A nanobody against the histidine utilization repressor

The starting design was a 113-residue nanobody set against a largely helical surface of the histidine utilization repressor from Alphaproteobacteria. All structures were computed, and every statement about binding is a prediction drawn from the modeled interface rather than a measurement. Residues are numbered sequentially along each chain, not by an antibody scheme.

Target: MTLSLHERIRTDIETGILSGKLAPDQRIPVEHELMEVYGCSRMTVNKALSALVAAGLIDRRKRAGSFVARPKVDSMVLDVPDLAAEVAKRGGVYGYRLLIRKVRAPDRDKGEEQALAGTGKLLQIDGIHLADGVPLAVERRLISLAAVPAIEEIDPEVESPGGWLLRHVPWTEAETRISAVPAEGETATLLGVGPTTPCLLVERQTWRGKERITSVQQYFLGDQYSLVARFGHGVPAK

Starting design: EVQLVESGGGVVQPGGSLRLSCVASRIDVSLSLIAWYRQTPGNQRDWLATIRSDGNTIYADSVKGRFTVSRDNAKNTVYLQMNSLRPEDTALYYCRDFLGDYWGQGTLVTVSS

Computed backbone of the complex, before any changes:
């Protein structure tokens, strides 16, 4: 299917930003150049640029033009990982085991669930990530069905929920909190470890513009997984 | 680093033809918007033609019908076929990866009797 011209402009710029071709603070070509080079109206260009502003990918600066948004370095911790690719990169065989798949209303006592759900319901999808058949991480995930209705159609045995989201759902902002915690209760049992075994707890919320997409907690065995954050003054290449 | 290298310029008589090449490295021309520009001394660069990632082409009125942009993805190269050249086409010709804002060094085209 051929994209509309405003979708083409938006996608080209978005891809350029996410791939690192367009660096933070880099100036987006002015509207006149975009009209000329894409062969389109000012209205078409404005529609594309406005969508990019709404998604948080570019900023308009009065009298100076539009620029690639600068990520907030002090709030950015990690890229969103593809665990299947990471396990494969180290020569292992990735697996995912579904534990819970349930559509439910947000808990009325949890404001974060209400904010995630928006006007709709949540998909609760919990599972275990495996490396060579051995538990790597226990995941408890909520996904906004208002934001991502297509998620109800996925087969977790084919593709993990996190992997599917990473490939099919654009995101503009993520907040990650990492804590060291002992494995406890059900989590320890699911990981196959004792109750004091050190874990990395990764908690992440993900947005597309103003819309929340997913909230996840992942308990990783500390001796089998490392998290690396690289900070800099540029958009990461590739 | 990204490089764009133009070639194929030279001296040609009015009414003649030239084919310019833009060989890219470290970017994929099939996923890029590549545009051709030209510049005469003392003037800004003028846009001439675009080939978009979807393969569609767009031309400035001044060259429409005389210039054709094409792409060879296997060679990672964009071409500008220039026909029916006129003295006013004399310029330094550049290709540009439009969104990345990468420019080549240019190739000189001289159209003189």
């Amino acid at each position: 299917m051929t994209l509309s011209l405003h979708e083409r402009i938006r996608t080209d710029i978005e891809t350029g930003i996410l791939s690192g071709k367009l660096a933070p603070d880099q100036r987006i070509p002015v509207e006149h150049e975009l009209m000329e080079v894409y062969g389109c109206s000012r209205m078409t260009v404005n529609k594309a640029l406005s969508a990019l502003v709404a998604a948080g990918l570019i900023d308009r600066r009065k009298r100076a033009g539009s620029f690639v948004a600068r990520p907030k370095v002090d709030s950015m911790v990690l890229d969103v990982p593809d665990l299947a690719a990471e396990v494969a990169k180290r020569g292992g065989v990735y697996g995912y085991r579904l534990l819970i798949r349930k559509v439910r209303a947000p808990d009325r006592d949890k404001g974060e669930e209400q904010a995630l759900a928006g006007t709709g319901k949540l998909l609760q999808i919990d599972g275990i990530h495996l490396a060579d058949g051995v538990p790597l991480a226990v995941e408890r995930r909520l996904i906004s069905l208002a934001a991502v209705p297509a998620i109800e159609e996925i087969d977790p045995e084919v593709e993990s929920p996190g992997g599917w989201l990473l490939r099919h759902v654009p995101w503009t902002e993520a907040e990650t909190r990492i804590s060291a915690v002992p494995a406890e209760g059900e989590t320890a049992t699911l990981l196959g470890v004792g109750p004091t075994t050190p874990c990395l707890l990764v908690e992440r919320q993900t947005w597309r513009g103003k819309e929340r997409i997913t909230s996840v907690q992942q308990y990783f065995l500390g001796d089998q997984y490392s998290l690396v954050a690289r900070f800099g003054h540029g958009v990461p290449a590739k | 680093e990204v490089q764009l290298v133009e070639s194929g310029g030279g001296v040609v008589q009015p009414g003649g033809s030239l084919r310019l090449s833009c060989v890219a490295s470290r970017i994929d021309v099939s996923l890029s918007l590549i545009a051709w520009y030209r510049q005469t001394p003392g003037n800004q660069r003028d846009w001439l033609a675009t080939i978009r990632s979807d393969g569609n082409t767009i031309y400035a009125d001044s060259v429409k019908g005389r210039f054709t942009v094409s792409r060879d993805n296997a060679k990672n190269t964009v071409y500008l076929q220039m026909n029916s050249l006129r003295p006013e086409d004399t310029a330094l010709y550049y290709c540009r990866d439009f969104l990345g804002d990468y420019w080549g060094q240019g190739t000189l085209v001289t159209v003189s009797s």

In CDR3 of the binder, F98 lay against target P29, E33, L34, V37 and Y38. L99 touched target D12, I13 and P29 and made a backbone hydrogen bond to Q26. Binder L33, W47, T50 and I58 covered the target stretch from E36 to G39. Salt bridges joined binder D54, R96 and D97 to target R8, E33 and K21, respectively. Each mutant was built on the best design so far, the incumbent, and compared with it.

The first mutant carried R52H in CDR2, where the arginine only grazed target L5 and Y38. Predicted affinity rose, and this mutant became the incumbent. H52 rested against Y38 and hydrogen-bonded to the backbone of target V37. The compact ring probably suited the site because it offered a flat face and a polar nitrogen at the right distance.

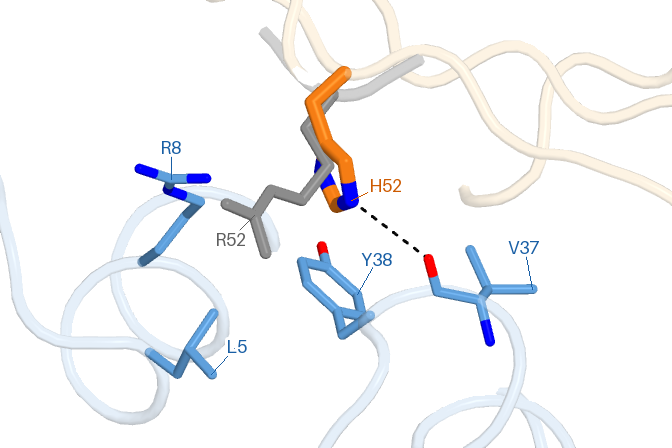
R52H near target L5, R8, V37 and Y38, with the old side chain in gray, the new one in orange and target residues in blue. The close-ups each come from a single predicted structure, whose polar contacts are dashed; the text follows the consensus of the predictions, so the two can differ.

I58Y/L99N altered the CDR2 isoleucine lying on target Y38 and G39, and the CDR3 leucine that met D12, I13 and the Q26 backbone. Predicted affinity fell sharply, and the incumbent stayed. The complex could not be modeled reliably, so new contacts were unknown. A polar asparagine may have been ill suited to the nonpolar surface around I13, but the edits were not separated.

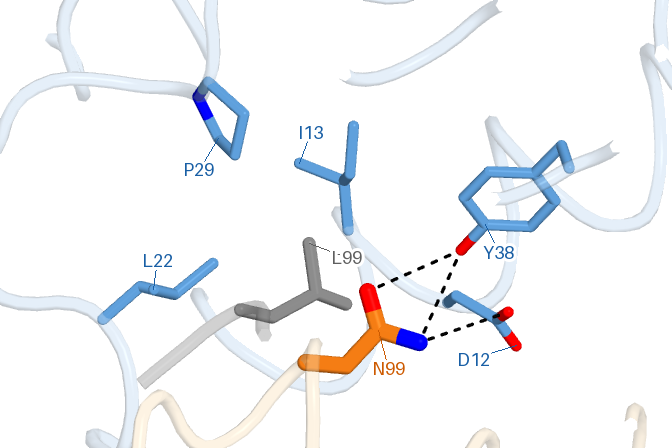
L99N with target D12, I13, L22, P29 and Y38.

D54N/I58N placed amides in CDR2, replacing the aspartate paired with target R8 and the isoleucine on Y38 and G39. Predicted affinity was essentially unchanged, and neither edit was kept. N54 hydrogen-bonded to R8, N58 only brushed V37, Y38 and G39, and binder T50 lost its hydrogen bond to the V37 backbone. The contacts did not explain why these losses had so little effect.

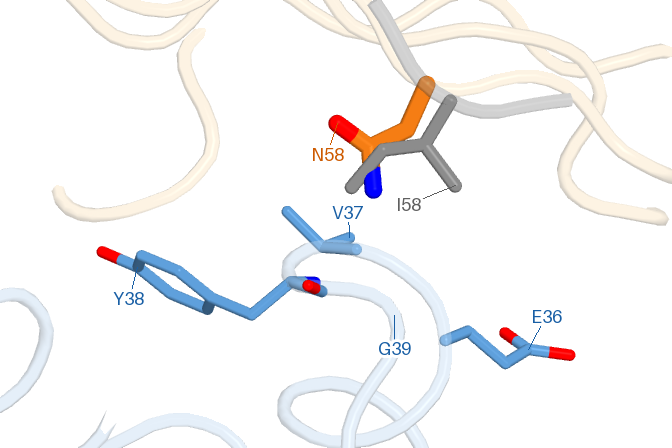
I58N with target E36, V37, Y38 and G39.

I58L/L99Y changed the isoleucine on target Y38 and G39 together with the leucine on D12 and I13. The pair was predicted to strengthen binding and was carried forward. L58 touched only Y38. Y99 kept the leucine's contacts, extended to target L22, P29, L34 and Y38, and formed a hydrogen bond with Y38. An aromatic ring with a polar tip plausibly filled this mostly nonpolar pocket more completely, although its share of the gain was not isolated.

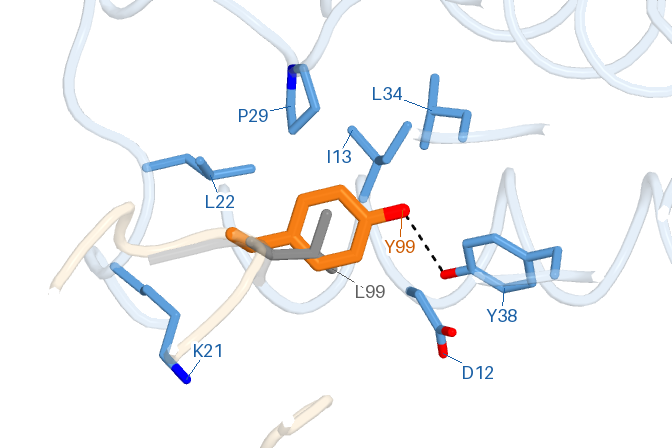
L99Y with target D12, I13, K21, L22, P29, L34 and Y38.

T50A/D101N removed the CDR2 hydroxyl that bonded to the target V37 backbone and neutralized a CDR3 aspartate with no lasting target contact. Predicted affinity rose, and both edits entered the incumbent. A50 sat against V37, N101 remained clear of the target, and binder Y99 no longer touched D12 or L22. The contacts offered no clear reason for the gain. A small nonpolar group may have fitted better beside the valine, or the lost charge may have helped near an acidic target surface.

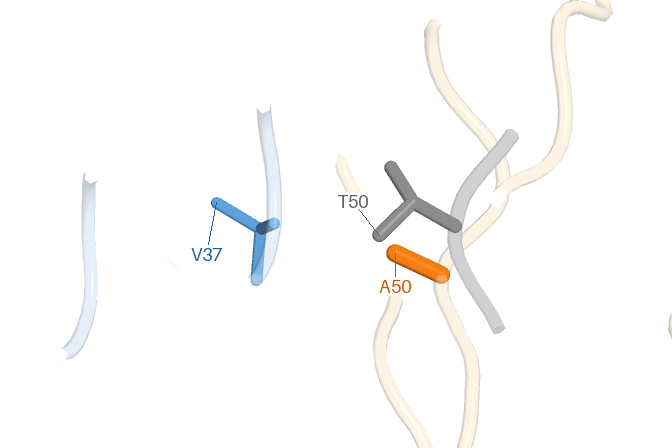
T50A beside target V37.

D97Q/F98W changed neighboring CDR3 residues, the aspartate paired with target K21 and the phenylalanine on P29, E33, L34 and V37. It was predicted to weaken binding greatly and was dropped. W98 met the same target residues as before, but Q97 found no steady partner and binder S32 lost its hydrogen bond to K21. Binder Y99 exchanged contact with L34 for L22. Loss of the lysine's partners, crowding by the larger ring, or both could have been responsible.

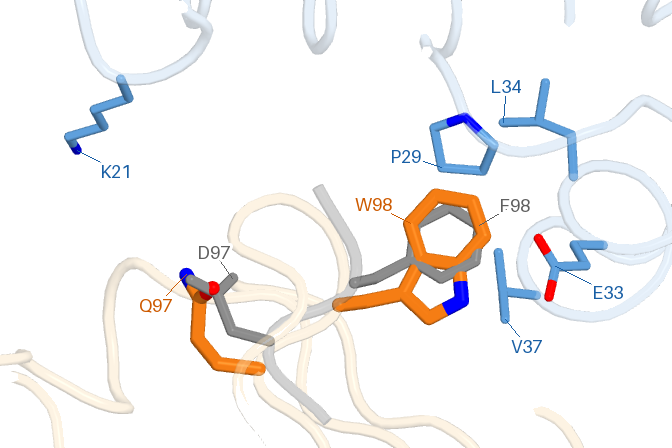
F98W and D97Q with target K21, P29, E33, L34 and V37.

D54N was then made alone, removing the charge that paired with target R8. Predicted affinity fell, so the aspartate stayed. N54 scarcely reached the arginine, suggesting that the salt bridge contributed in this incumbent. The same edit had been tolerated alongside I58N in an earlier background, where it kept a hydrogen bond to R8, so its cost appeared to depend on context.

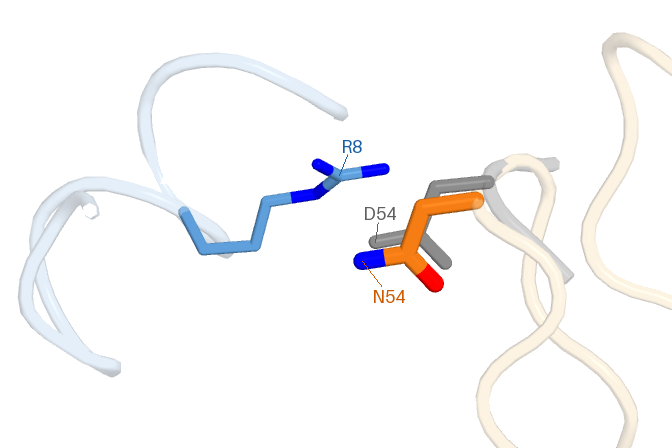
D54N facing target R8.

L58R/D97E replaced the leucine on target Y38 and lengthened the acid paired with K21. Predicted affinity held about level, and the incumbent was retained. E97 preserved the salt bridge, while R58 lay along Y38 and G39 and hydrogen-bonded to the backbone of target E36. Position 97 seemed to accept either acid, and the extra contacts at 58 brought the pair no net benefit.

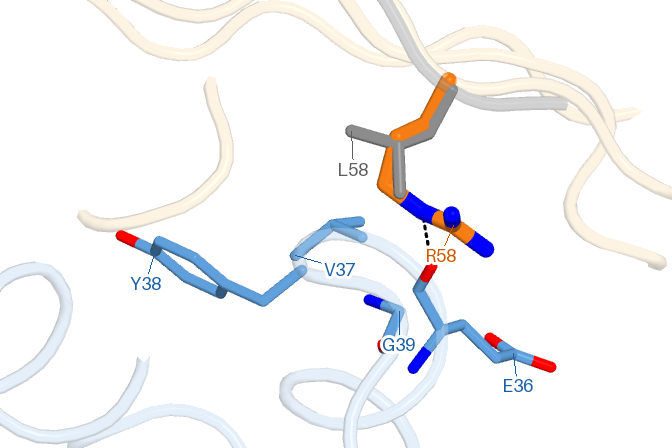
L58R with target E36, V37, Y38 and G39.

R96K exchanged one basic residue for another at the CDR3 position paired with target E33. This edit was predicted to weaken binding and was not kept. K96 made no persistent target contact, although binder Y99 regained L22. Positive charge alone was evidently insufficient, probably because lysine lacks the reach and the broad hydrogen-bonding head of arginine.

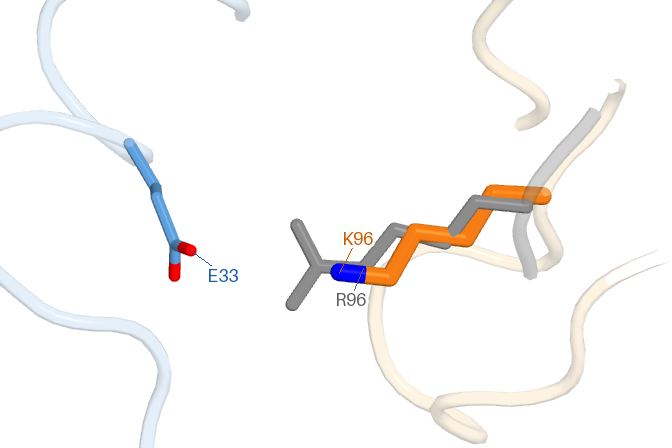
R96K facing target E33.

H52L replaced the histidine that touched target Y38 and bonded to the V37 backbone. Predicted affinity fell steeply, and the histidine was retained. L52 still met Y38, but its side chain could not form the hydrogen bond, and binder A50 lost contact with V37. Together with the result for arginine, this suggested that the position needed a precisely placed polar group as well as contact with the tyrosine.

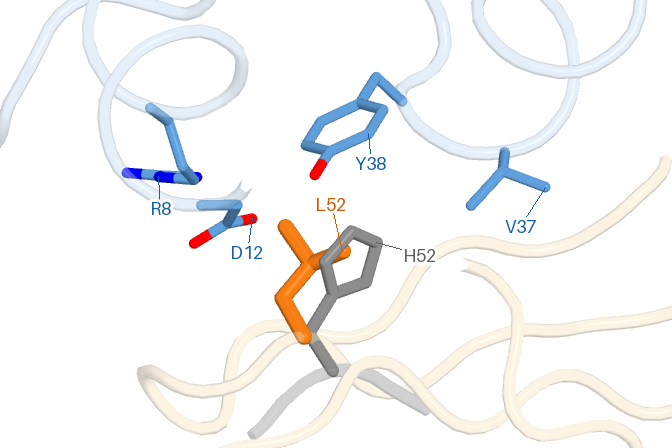
H52L with target R8, D12, V37 and Y38.

L58A/F98G shortened the leucine on target Y38 and deleted the ring covering P29, E33, L34 and V37. A large fall in predicted affinity ruled the mutant out, and no dependable binding pose emerged. Glycine would leave the central nonpolar patch uncovered and make CDR3 more flexible. That was the likelier cause, though L58A may have contributed.

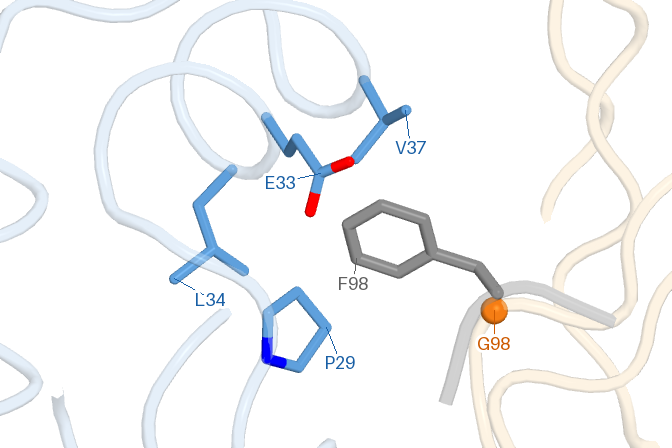
F98G, laid onto the incumbent's pose, with target P29, E33, L34 and V37.

R96A/Y99M changed the arginine paired with target E33 and the tyrosine that touched I13, P29, L34 and Y38 and bonded to Q26 and Y38. The combination was predicted to weaken binding severely and was discarded. Its position on the target was too uncertain to assign contacts. Alanine cannot form a salt bridge, and methionine lacks the tyrosine's ring and hydroxyl, so either edit could have mattered.

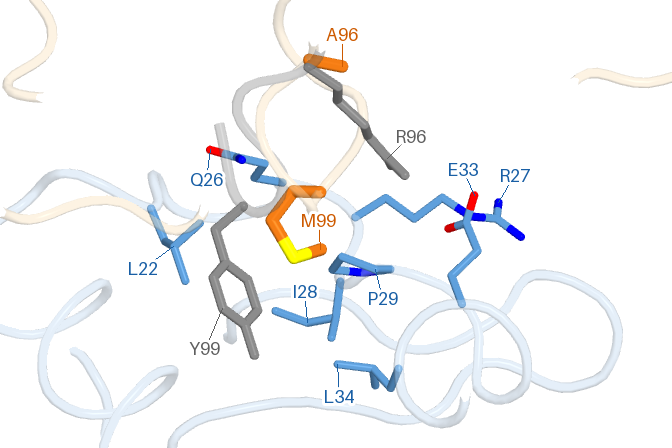
Y99M and R96A, laid onto the incumbent's pose, with target L22, Q26, R27, I28, P29, E33 and L34.

D54L/R96K altered the binder's partners for target R8 and E33. Predicted affinity fell far below that of the incumbent, which remained in place. L54 made only glancing contact with R8 and K96 had no steady partner, while binder Y99 picked up D12 and L22. The fall exceeded that for R96K alone, implying an added cost from putting a nonpolar residue opposite the charged R8.

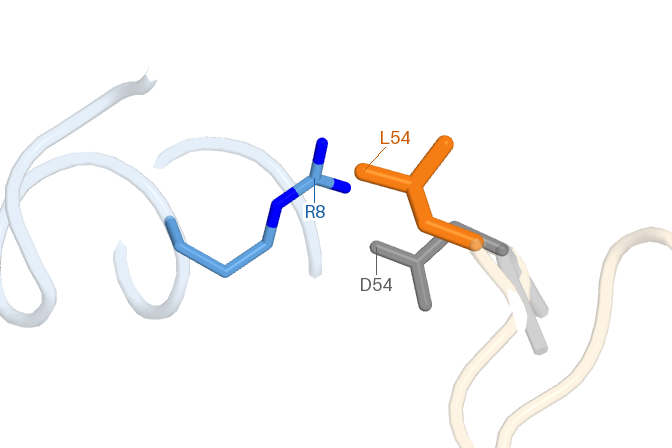
D54L facing target R8.

S32D/A35W edited CDR1, where the serine hydrogen-bonded to target K21 and the alanine lay just within reach of V37. Predicted binding was much weaker, and the edits were set aside. D32 formed a salt bridge with K21, W35 pressed against target E33 and V37, and binder Y99 reached L22. Binder R96 lost its salt bridge to E33, which paired with framework R45 instead. The bulky tryptophan may have displaced R96, but neither edit was tested alone.

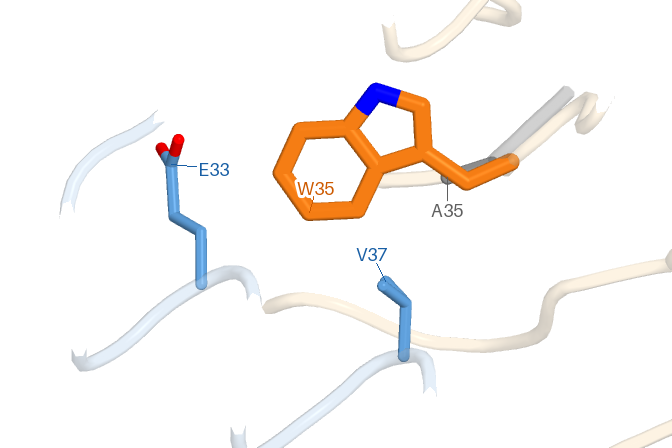
A35W with target E33 and V37.

L58F/D97N replaced the leucine on target Y38 and the aspartate paired with K21. Predicted affinity fell, leaving the incumbent unchanged. F58 spread across V37, Y38 and G39, but N97 had no lasting contact and binder S32 again lost its bond to K21. The resemblance to the mutant containing D97Q pointed to the missing charge, although both mutants carried a second edit.

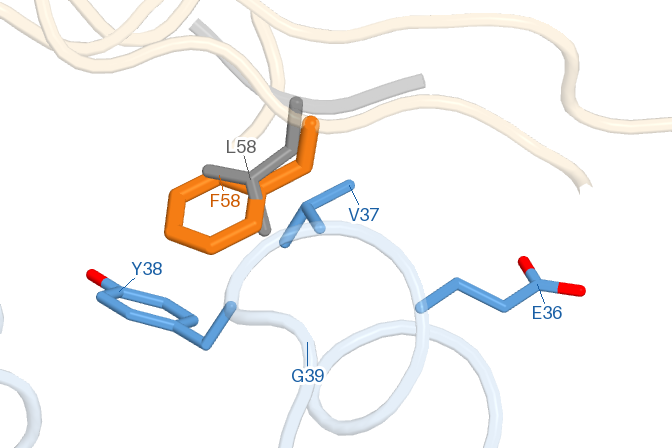
L58F with target E36, V37, Y38 and G39.

The best design overall was T50A/R52H/I58L/L99Y/D101N. Its predicted affinity was far above that of the start, and its interface was modeled with confidence.

Final design: EVQLVESGGGVVQPGGSLRLSCVASRIDVSLSLIAWYRQTPGNQRDWLAAIHSDGNTLYADSVKGRFTVSRDNAKNTVYLQMNSLRPEDTALYYCRDFYGNYWGQGTLVTVSS

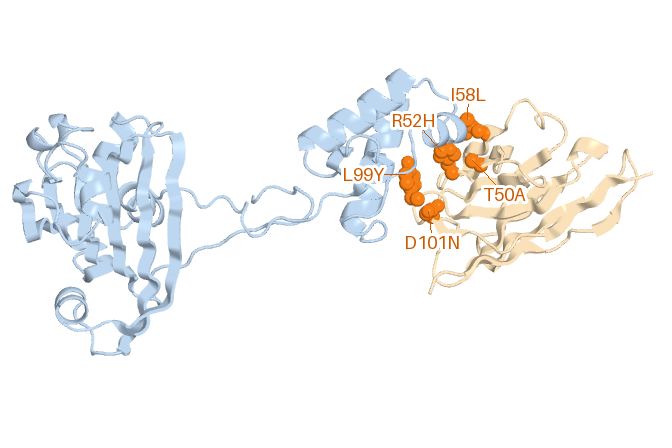
The final complex, with the target in pale blue, the binder in pale orange and side chains that differ from the start as orange spheres.

The predictions favored aromatic cover of the target's nonpolar patch, with binder F98 over P29, L34 and V37, and Y99 reaching I13 and hydrogen-bonding to Y38. Around target V37 and Y38, they favored histidine at binder position 52 for its bond to the target backbone, and accommodated a small residue at 50. Binder L33 and W47 also covered this area but were never varied. Position 58 appeared comparatively tolerant, with leucine retained. The surrounding charges were best met by aspartate at 54 for target R8, arginine at 96 for E33, and an acid at 97 for K21, supported by S32. The predictions argued against neutralizing these partners or substituting leucine at 52 or lysine at 96. On the weaker evidence of paired edits, they also disfavored resizing F98, giving up the ring at 99 and adding bulk at 35.